The target was a bacterial DUF6036 domain-containing protein.

Target sequence: MTRSELEHVIRAAGAIAEDREIVVIGSQAVLGQYPEAPKALLASMEADVFPRNHPERADLIDGAIGEGSRFHEQFGYYAQGVGESTATLPAGWRERLVRVKNPNTGGIEGLCLEVHDLAISKYVAGREKDLAFTAALARHGLTRMGTLLERAAQTTLAPALRKPVKARISRDFA

Starting minibinder sequence: QRNMTLAQAWLIFLKFAKPFLAQGYDLKTAFKMALELVIPIMRENGWTEEEVEDFREIIDRILKKKLRRLERAERNQ

In silico complex, binder last:
Amino acid sequence: MTRSELEHVIRAAGAIAEDREIVVIGSQAVLGQYPEAPKALLASMEADVFPRNHPERADLIDGAIGEGSRFHEQFGYYAQGVGESTATLPAGWRERLVRVKNPNTGGIEGLCLEVHDLAISKYVAGREKDLAFTAALARHGLTRMGTLLERAAQTTLAPALRKPVKARISRDFA
Amino acid sequence: QRNMTLAQAWLIFLKFAKPFLAQGYDLKTAFKMALELVIPIMRENGWTEEEVEDFREIIDRILKKKLRRLERAERNQ
């Protein structure tokens, strides 16, 4: 997804949910902090979002502009309306959100995950595609190992995940 | 010209669906019953039949996604 495409999704999601603040999580949140992010980070055509002030309207975003919608058919990209608990995130993630607001967002404020909080959500999820994404972040110098370890320590994790998450982080910087 | 937005129609739909779910109806049945209750209200508020059909399609996509999530959760038990 391009930065312009993300801005379009923010505008559309805000209009559908009647919410001026749209939180962006998942891989395309990287475009908040890095509008010119390397192509290796931009393979997904899905923007994972929720309305900050009306989280109960996330499903409506899904139904209106989600996968298989007319929006998806017309533009080739789409939103996924998600819950606030969909991603496992470090304490303080809300205060680190990166703001996206310009004419293309139609006055709707996009609130994108900061890149280290985004990476932690992917290390915790641990699917092959998630770890390919975190490796690309590290390879392009967008994350720092020390910051990631600190954020992981500030994340509520099942005890069985603590060692795997640390190992995944360390591997990307080896 | 409608006096009810999509977001308002969704909230009214939820107000009908939640009690049905609490009574023990399955997700598909609760959504069907709630849809039949909200559609007359949408028509009274100026929704055309094409707009009502668009809303039915939105609800159907939401339902299908929720059912897929439930199926995955049952397989992972």

All structures and effects described here were computed rather than measured, and remain unverified predictions.

## Candidate 1

The first candidate had glutamate in place of the binder's Ala7, isoleucine in place of Arg61 and leucine in place of Ile62. Ala7 had touched target Glu18 and Arg57, Arg61 had hydrogen-bonded to the backbone of target Gly63, and Ile62 had rested against target Asp59 and Gly63. Predicted affinity decreased sharply. The complex could not be modelled reliably, and no single substitution could be blamed.

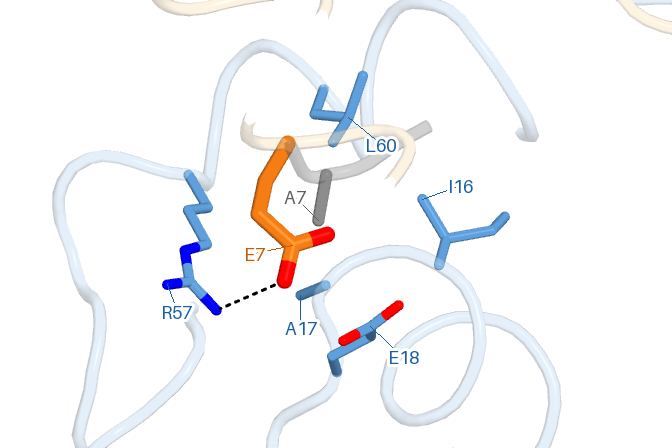
Glutamate (orange) in place of Ala7 (gray), with target Glu18, Arg57 and neighbors in blue. These views use one predicted model apiece and draw its polar contacts as dashes; only those that persist from model to model count as bonds in the text.

## Candidate 2

Glutamate in place of Ala7 was paired with tryptophan in place of Asp54, which had formed a salt bridge with target Arg70. The candidate scored far below the parent sequence, still the starting design. Trp54 lay against Arg70, while Glu7 bridged to target Arg57 but sat close to target Glu18. Repulsion between the glutamates may have contributed.

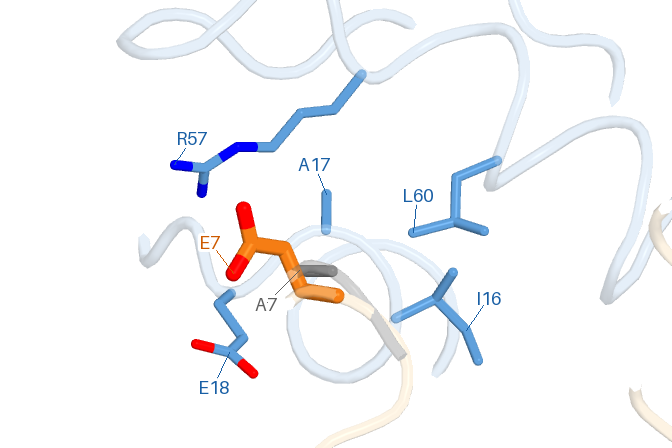
Glutamate in place of Ala7, with target Glu18 and Arg57.

## Candidate 3

In the binder's first helix, valine replaced Leu6, which had contacted target Ile16 and Leu60, and serine replaced Leu14, which had only grazed target Glu56. The pair was predicted to impair binding. Val6 retained Leu60 but lost Ile16, and Ser14 made no lasting contact. Valine may have filled this hydrophobic patch less well than leucine.

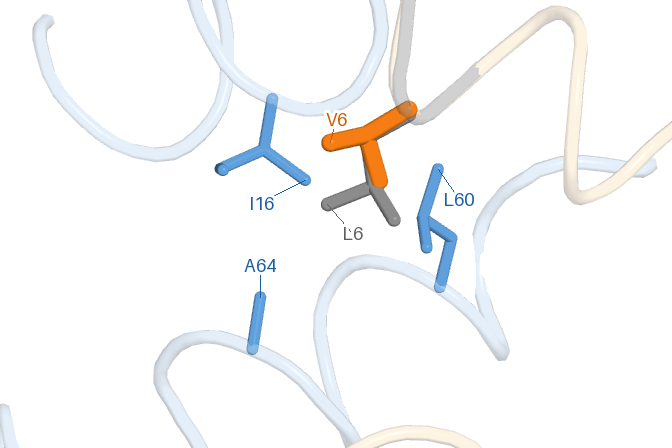
Valine in place of Leu6, with target Ile16, Leu60 and Ala64.

## Candidate 4

This candidate carried isoleucine in place of Leu6, beside target Ile16 and Leu60, and phenylalanine in place of Ile62, beside target Asp59 and Gly63. Predicted affinity fell steeply, and the binder's placement became uncertain. Both positions stayed hydrophobic, suggesting that side-chain shape mattered at one or both.

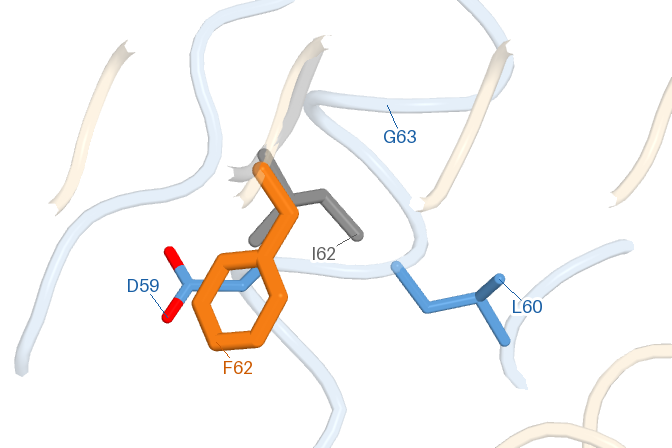
Phenylalanine in place of Ile62, with target Asp59, Leu60 and Gly63.

## Candidate 5

Valine took the place of Ala7, next to target Glu18 and Arg57, and threonine that of Ile58, which had covered target Gly63 and Ala64 from the binder's third helix. The result scored below the parent sequence. Val7 added contact with target Ala17, but Thr58 lost Ala64, and binder Trp10 lost its hydrogen bond to the target. Threonine's hydroxyl may have suited the nonpolar patch poorly.

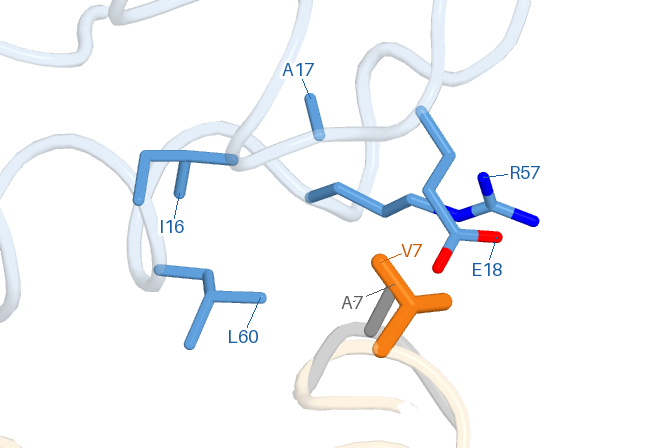
Valine in place of Ala7, with target Ala17, Glu18 and Arg57.

## Candidate 6

Isoleucine again replaced Leu6 at the target's hydrophobic patch, now with arginine in place of Ile62, the neighbor of target Asp59 and Gly63. These substitutions were predicted to impair binding severely. No dependable bound arrangement emerged, so any charge pairing between arginine and Asp59 could not be assessed.

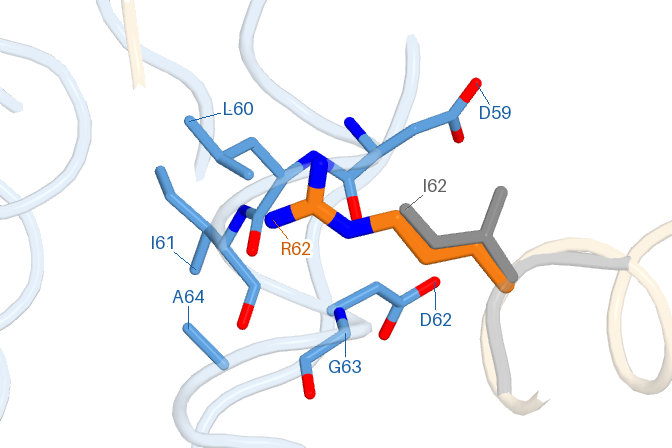
Arginine in place of Ile62, laid onto the parent sequence's pose, with target Asp59 through Ala64.

## Candidate 7

Arginine was placed at Ile58, over target Gly63 and Ala64, and serine at Lys65, which had formed a salt bridge with target Asp62 and a hydrogen bond with target Gln80. Predicted affinity dropped greatly, leaving no trustworthy model of the complex. Crowding a long, charged side chain against the target helix and removing a salt bridge were both plausible causes.

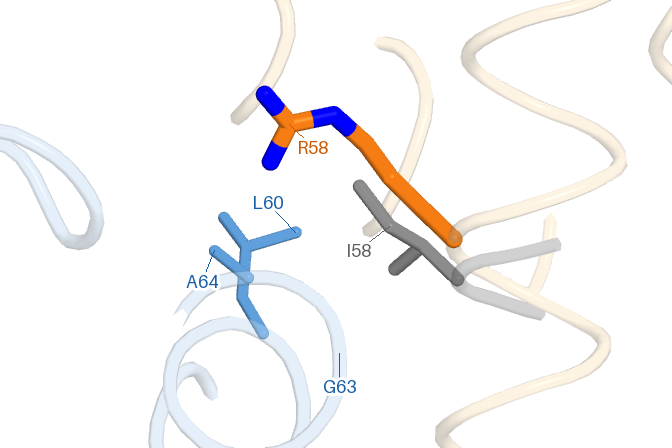
Arginine in place of Ile58, with target Leu60, Gly63 and Ala64.

## Candidate 8

Here threonine replaced Trp10, and phenylalanine replaced Asp54, the partner of target Arg70. Trp10 had touched target Arg57, Asp59 and Leu60 and hydrogen-bonded to the backbone of target Glu56. The candidate scored far below the parent sequence. Phe54 leaned on Arg70, Thr10 reached only Leu60, and binder Ile62 lost contact with target Gly63. Exchanging a large ring for a small polar group may have left the interface underfilled.

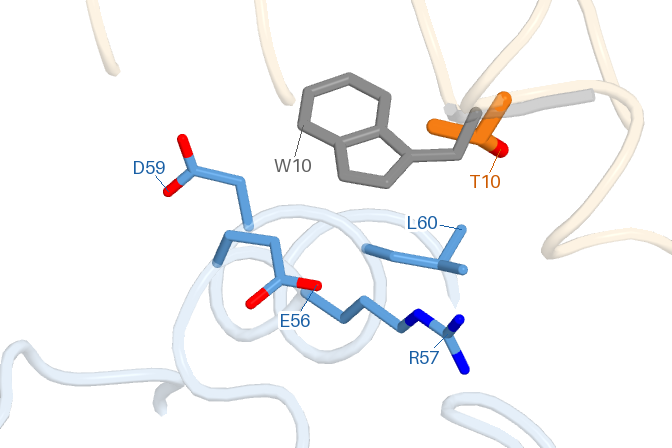
Threonine in place of Trp10, with target Glu56, Arg57, Asp59 and Leu60.

## Candidate 9

Leucine in place of Ala7 came with tyrosine in place of Trp10, both old residues having touched target Arg57. The combination was predicted to improve binding and became the parent sequence. Leu7 kept target Glu18 and Arg57 and extended to Leu60, while binder Arg69 gained a salt bridge with target Asp59. Tyr10 touched only Leu60, so tryptophan's hydrogen bond was evidently dispensable. Fuller hydrophobic cover of Leu60 probably helped, although neither substitution was tested alone.

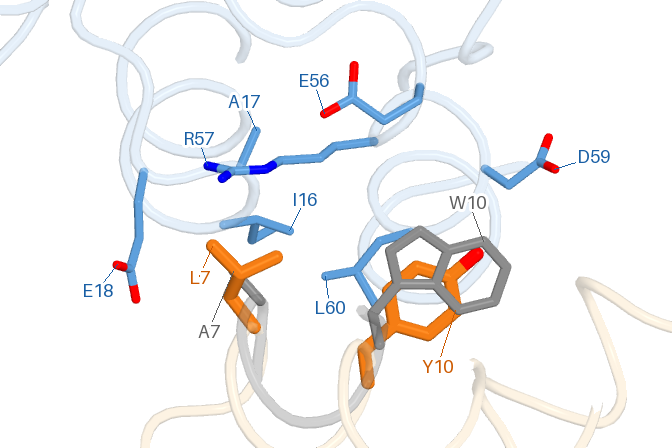
Leucine in place of Ala7 and tyrosine in place of Trp10, with target Glu18, Arg57 and Leu60.

## Candidate 10

Alanine returned in place of Leu7, which had spanned target Glu18, Arg57 and Leu60, and isoleucine replaced binder Glu57, which had bridged to target Arg70. Predicted affinity decreased. Ala7 touched only Glu18, and Ile57 had no persistent partner. Either the lost packing or the lost charge pair could have been responsible.

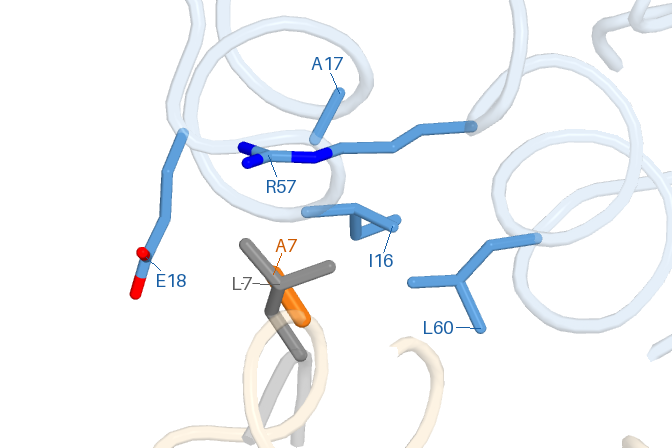
Alanine in place of Leu7, with target Glu18, Arg57 and Leu60.

## Candidate 11

The adjacent leucines that touched target Leu60 were changed together, with isoleucine in place of Leu6 and valine in place of Leu7. This candidate scored below the parent sequence. Ile6 kept Leu60, whereas Val7 exchanged it for target Ala17. Valine's shorter reach may have mattered, and both new side chains branch at the beta carbon, which helices generally accommodate less readily.

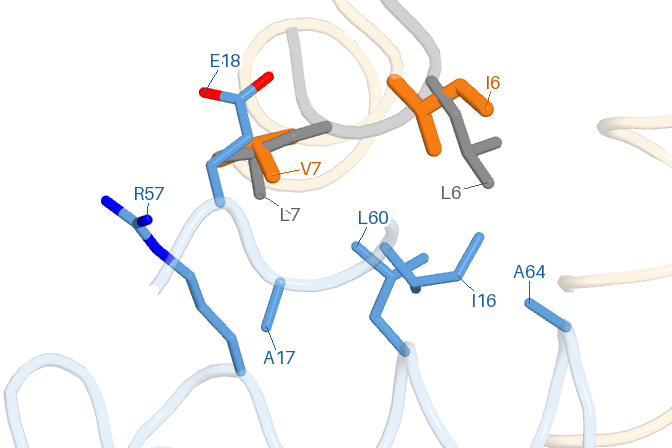
Isoleucine in place of Leu6 and valine in place of Leu7, with target Ala17, Glu18, Arg57 and Leu60.

## Candidate 12

Leucine replaced binder Glu57 and histidine replaced Lys66, residues that had formed salt bridges with target Arg70 and Asp59, respectively. Predicted affinity was essentially unchanged, and the parent sequence was retained. Leu57 made no stable contact, while His66 hydrogen-bonded to Asp59. The Glu57 bridge thus seemed expendable, which pointed toward the loss of Leu7 as the problem in candidate 10.

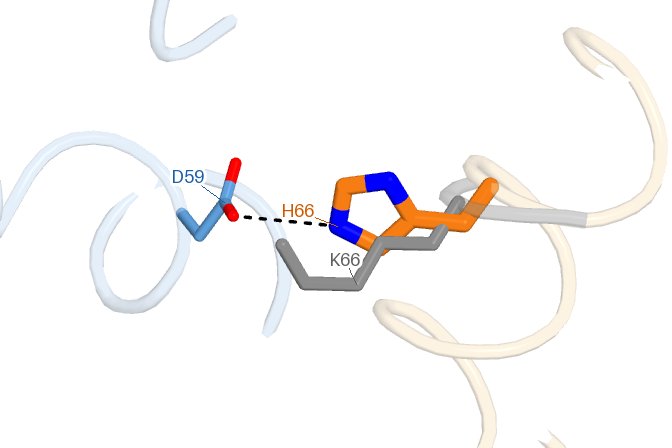
Histidine in place of Lys66, with target Asp59.

## Candidate 13

This candidate had phenylalanine in place of Leu6, asparagine in place of Ile58 and tyrosine in place of Lys65. Leu6 had touched target Leu60, Ile58 had covered target Gly63 and Ala64, and Lys65 had engaged target Asp62 and the backbone of Gly81. The substitutions were predicted to impair binding greatly. Without a credible docked structure, the effects of added bulk, added polarity and lost charge could not be separated.

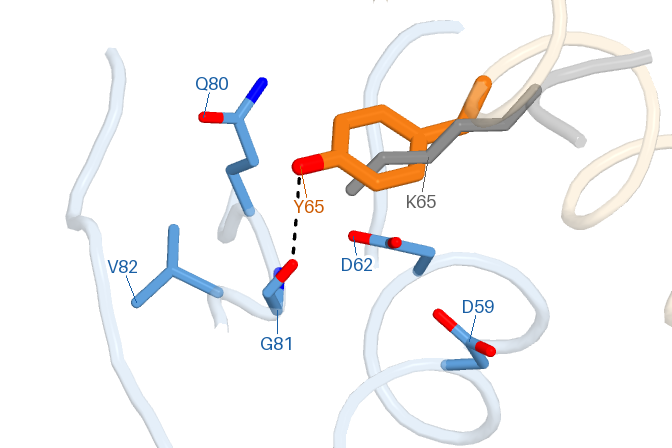
Tyrosine in place of Lys65, with target Asp62, Gln80 and Gly81.

## Candidate 14

Serine replaced Gln1, which had no regular target contact, and phenylalanine replaced Asp54, the salt-bridge partner of target Arg70. The candidate scored above the parent sequence and succeeded it. Phe54 lay against Arg70, and binder Arg61 gained a hydrogen bond to the backbone of target Gly68. Since Ser1 also stayed free, phenylalanine was the likelier contributor: aromatic rings can pack along arginine and attract its positive charge. This suggested that Thr10 had been the liability in candidate 8.

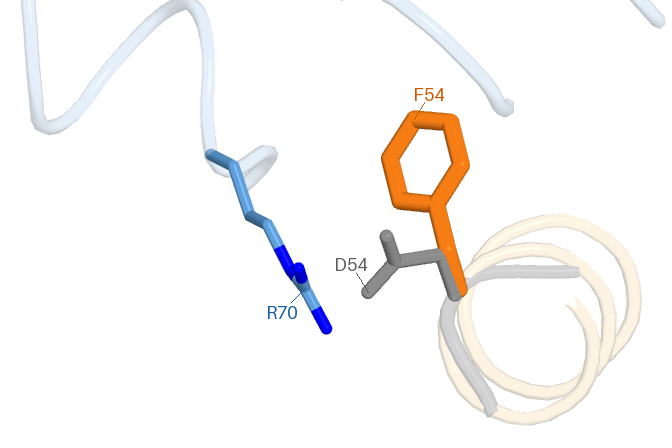
Phenylalanine in place of Asp54, with target Arg70.

## Candidate 15

Arginine in place of binder Glu57, which had paired with target Arg70, accompanied valine in place of Arg61, which had hydrogen-bonded to the backbone of target Gly63 and Gly68. The candidate scored about level with the parent sequence and was not carried forward. Val61 merely touched Gly63, but the new arginine took over the bond to Gly68 and bridged to target Glu73. Gains and losses may have cancelled.

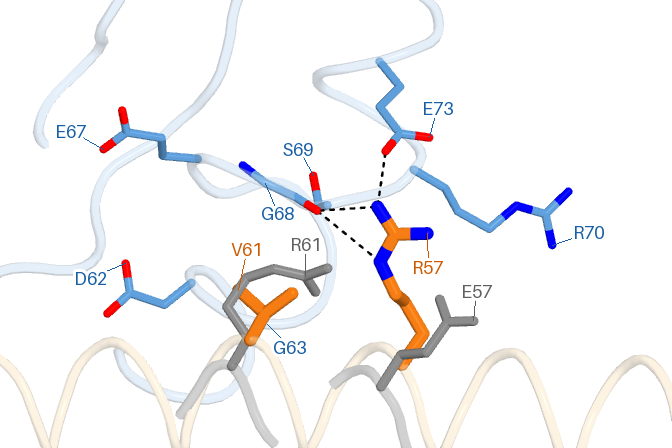
Arginine in place of Glu57 and valine in place of Arg61, with target Gly63, Gly68, Arg70 and Glu73.

## Candidate 16

Alanine replaced Glu36, which lay in the binder's second helix without a target partner. Valine replaced Ile58, over target Gly63 and Ala64, and glutamate replaced binder Arg69, which had bridged to target Asp59. Predicted affinity increased, making this the parent sequence. Val58 kept both contacts, Ala36 and Glu69 made none that lasted, and binder Lys65 picked up Asp59. Valine, similar in size to threonine but nonpolar, may have fitted snugly, though the contacts did not clearly explain the gain.

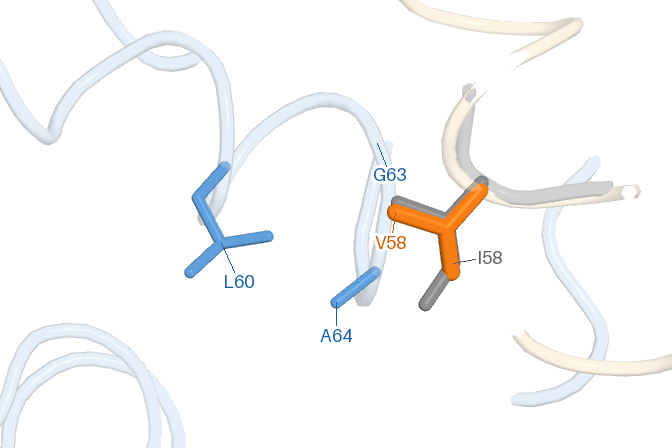
Valine in place of Ile58, with target Leu60, Gly63 and Ala64.

## Candidate 17

Serine was put in place of Arg61, which had bonded to the backbone of target Gly63 and Gly68, and tyrosine in place of Ile62, which had touched target Asp59 and Gly63. The candidate scored far below the parent sequence. Ser61 scarcely reached Gly63, Tyr62 touched only Asp59, and binder Lys65 lost its bridge to target Asp62. The ring may have held the helices apart, with no arginine bonding to the backbone to compensate.

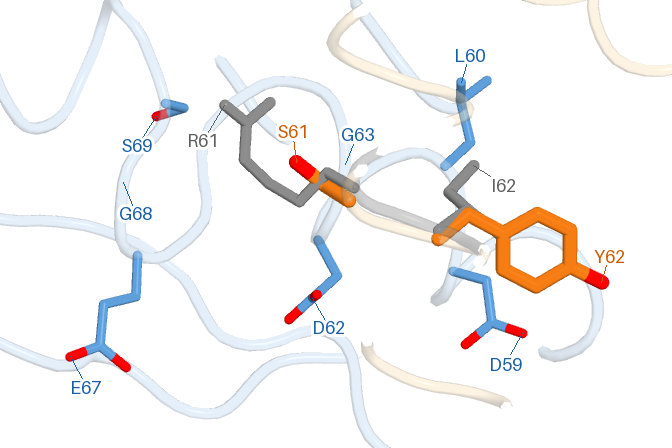
Serine in place of Arg61 and tyrosine in place of Ile62, with target Asp59, Gly63 and Gly68.

## Candidate 18

Glutamine replaced Glu50, which had only brushed target Arg70, and arginine replaced Ile62, against target Asp59 and Gly63. Predicted affinity decreased markedly. Gln50 remained peripheral. Arg62 bridged to Asp59 but lost Gly63, while binder Lys65 and Lys66 lost Asp59 and Arg61 lost target Gly68. The new salt bridge apparently came at the expense of close packing and the surrounding polar network.

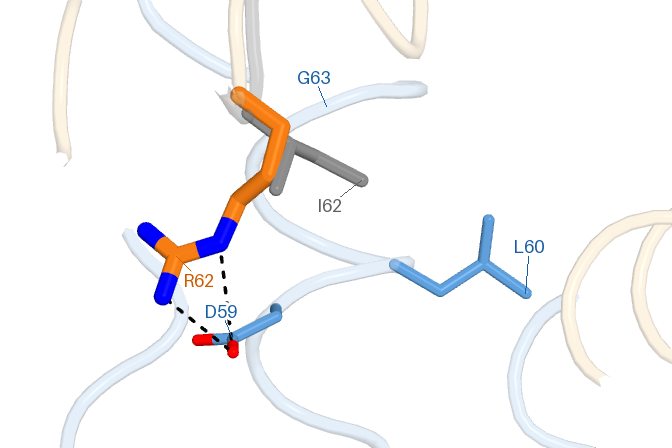
Arginine in place of Ile62, with target Asp59, Leu60 and Gly63.

## What the predictions favored

Candidate 16 was the best design overall, scoring far above the start with a confidently modelled interface. It carried Ser1, Leu7, Tyr10, Ala36, Phe54, Val58 and Glu69.

Final sequence: SRNMTLLQAYLIFLKFAKPFLAQGYDLKTAFKMALALVIPIMRENGWTEEEVEFFREVIDRILKKKLRELERAERNQ

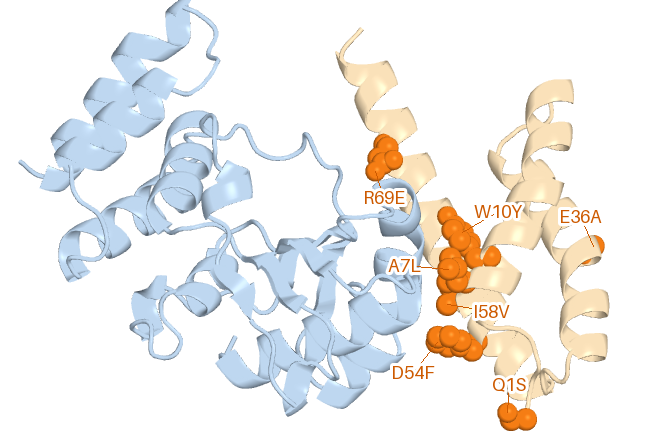
The final complex, with the target pale blue, the binder pale orange and side chains that differ from the start as orange spheres.

The predictions favored hydrophobic cover of target Leu60, with leucines at binder positions 6 and 7 and an aromatic residue at 10. Target Gly63 and Ala64 suited compact, nonpolar side chains, namely valine at 58 and isoleucine at 62, and target Arg70 suited phenylalanine at 54.

Polar contacts surrounded this core. Binder Thr5 hydrogen-bonded to target Glu18, Arg61 bonded to the target backbone, and Lys65 and Lys66 served the acidic patch of target Asp59 and Asp62. Positions 57 and 66 tolerated change, as did 61 when arginine occupied 57.

Because substitutions came in groups, the warnings were inferences. The predictions disfavored glutamate at 7, smaller or beta-branched residues at 6 and 7, threonine at 10, polar residues at 58 and loss of Lys65. Above all, they favored keeping Ile62, since every candidate that replaced it scored far below its parent sequence.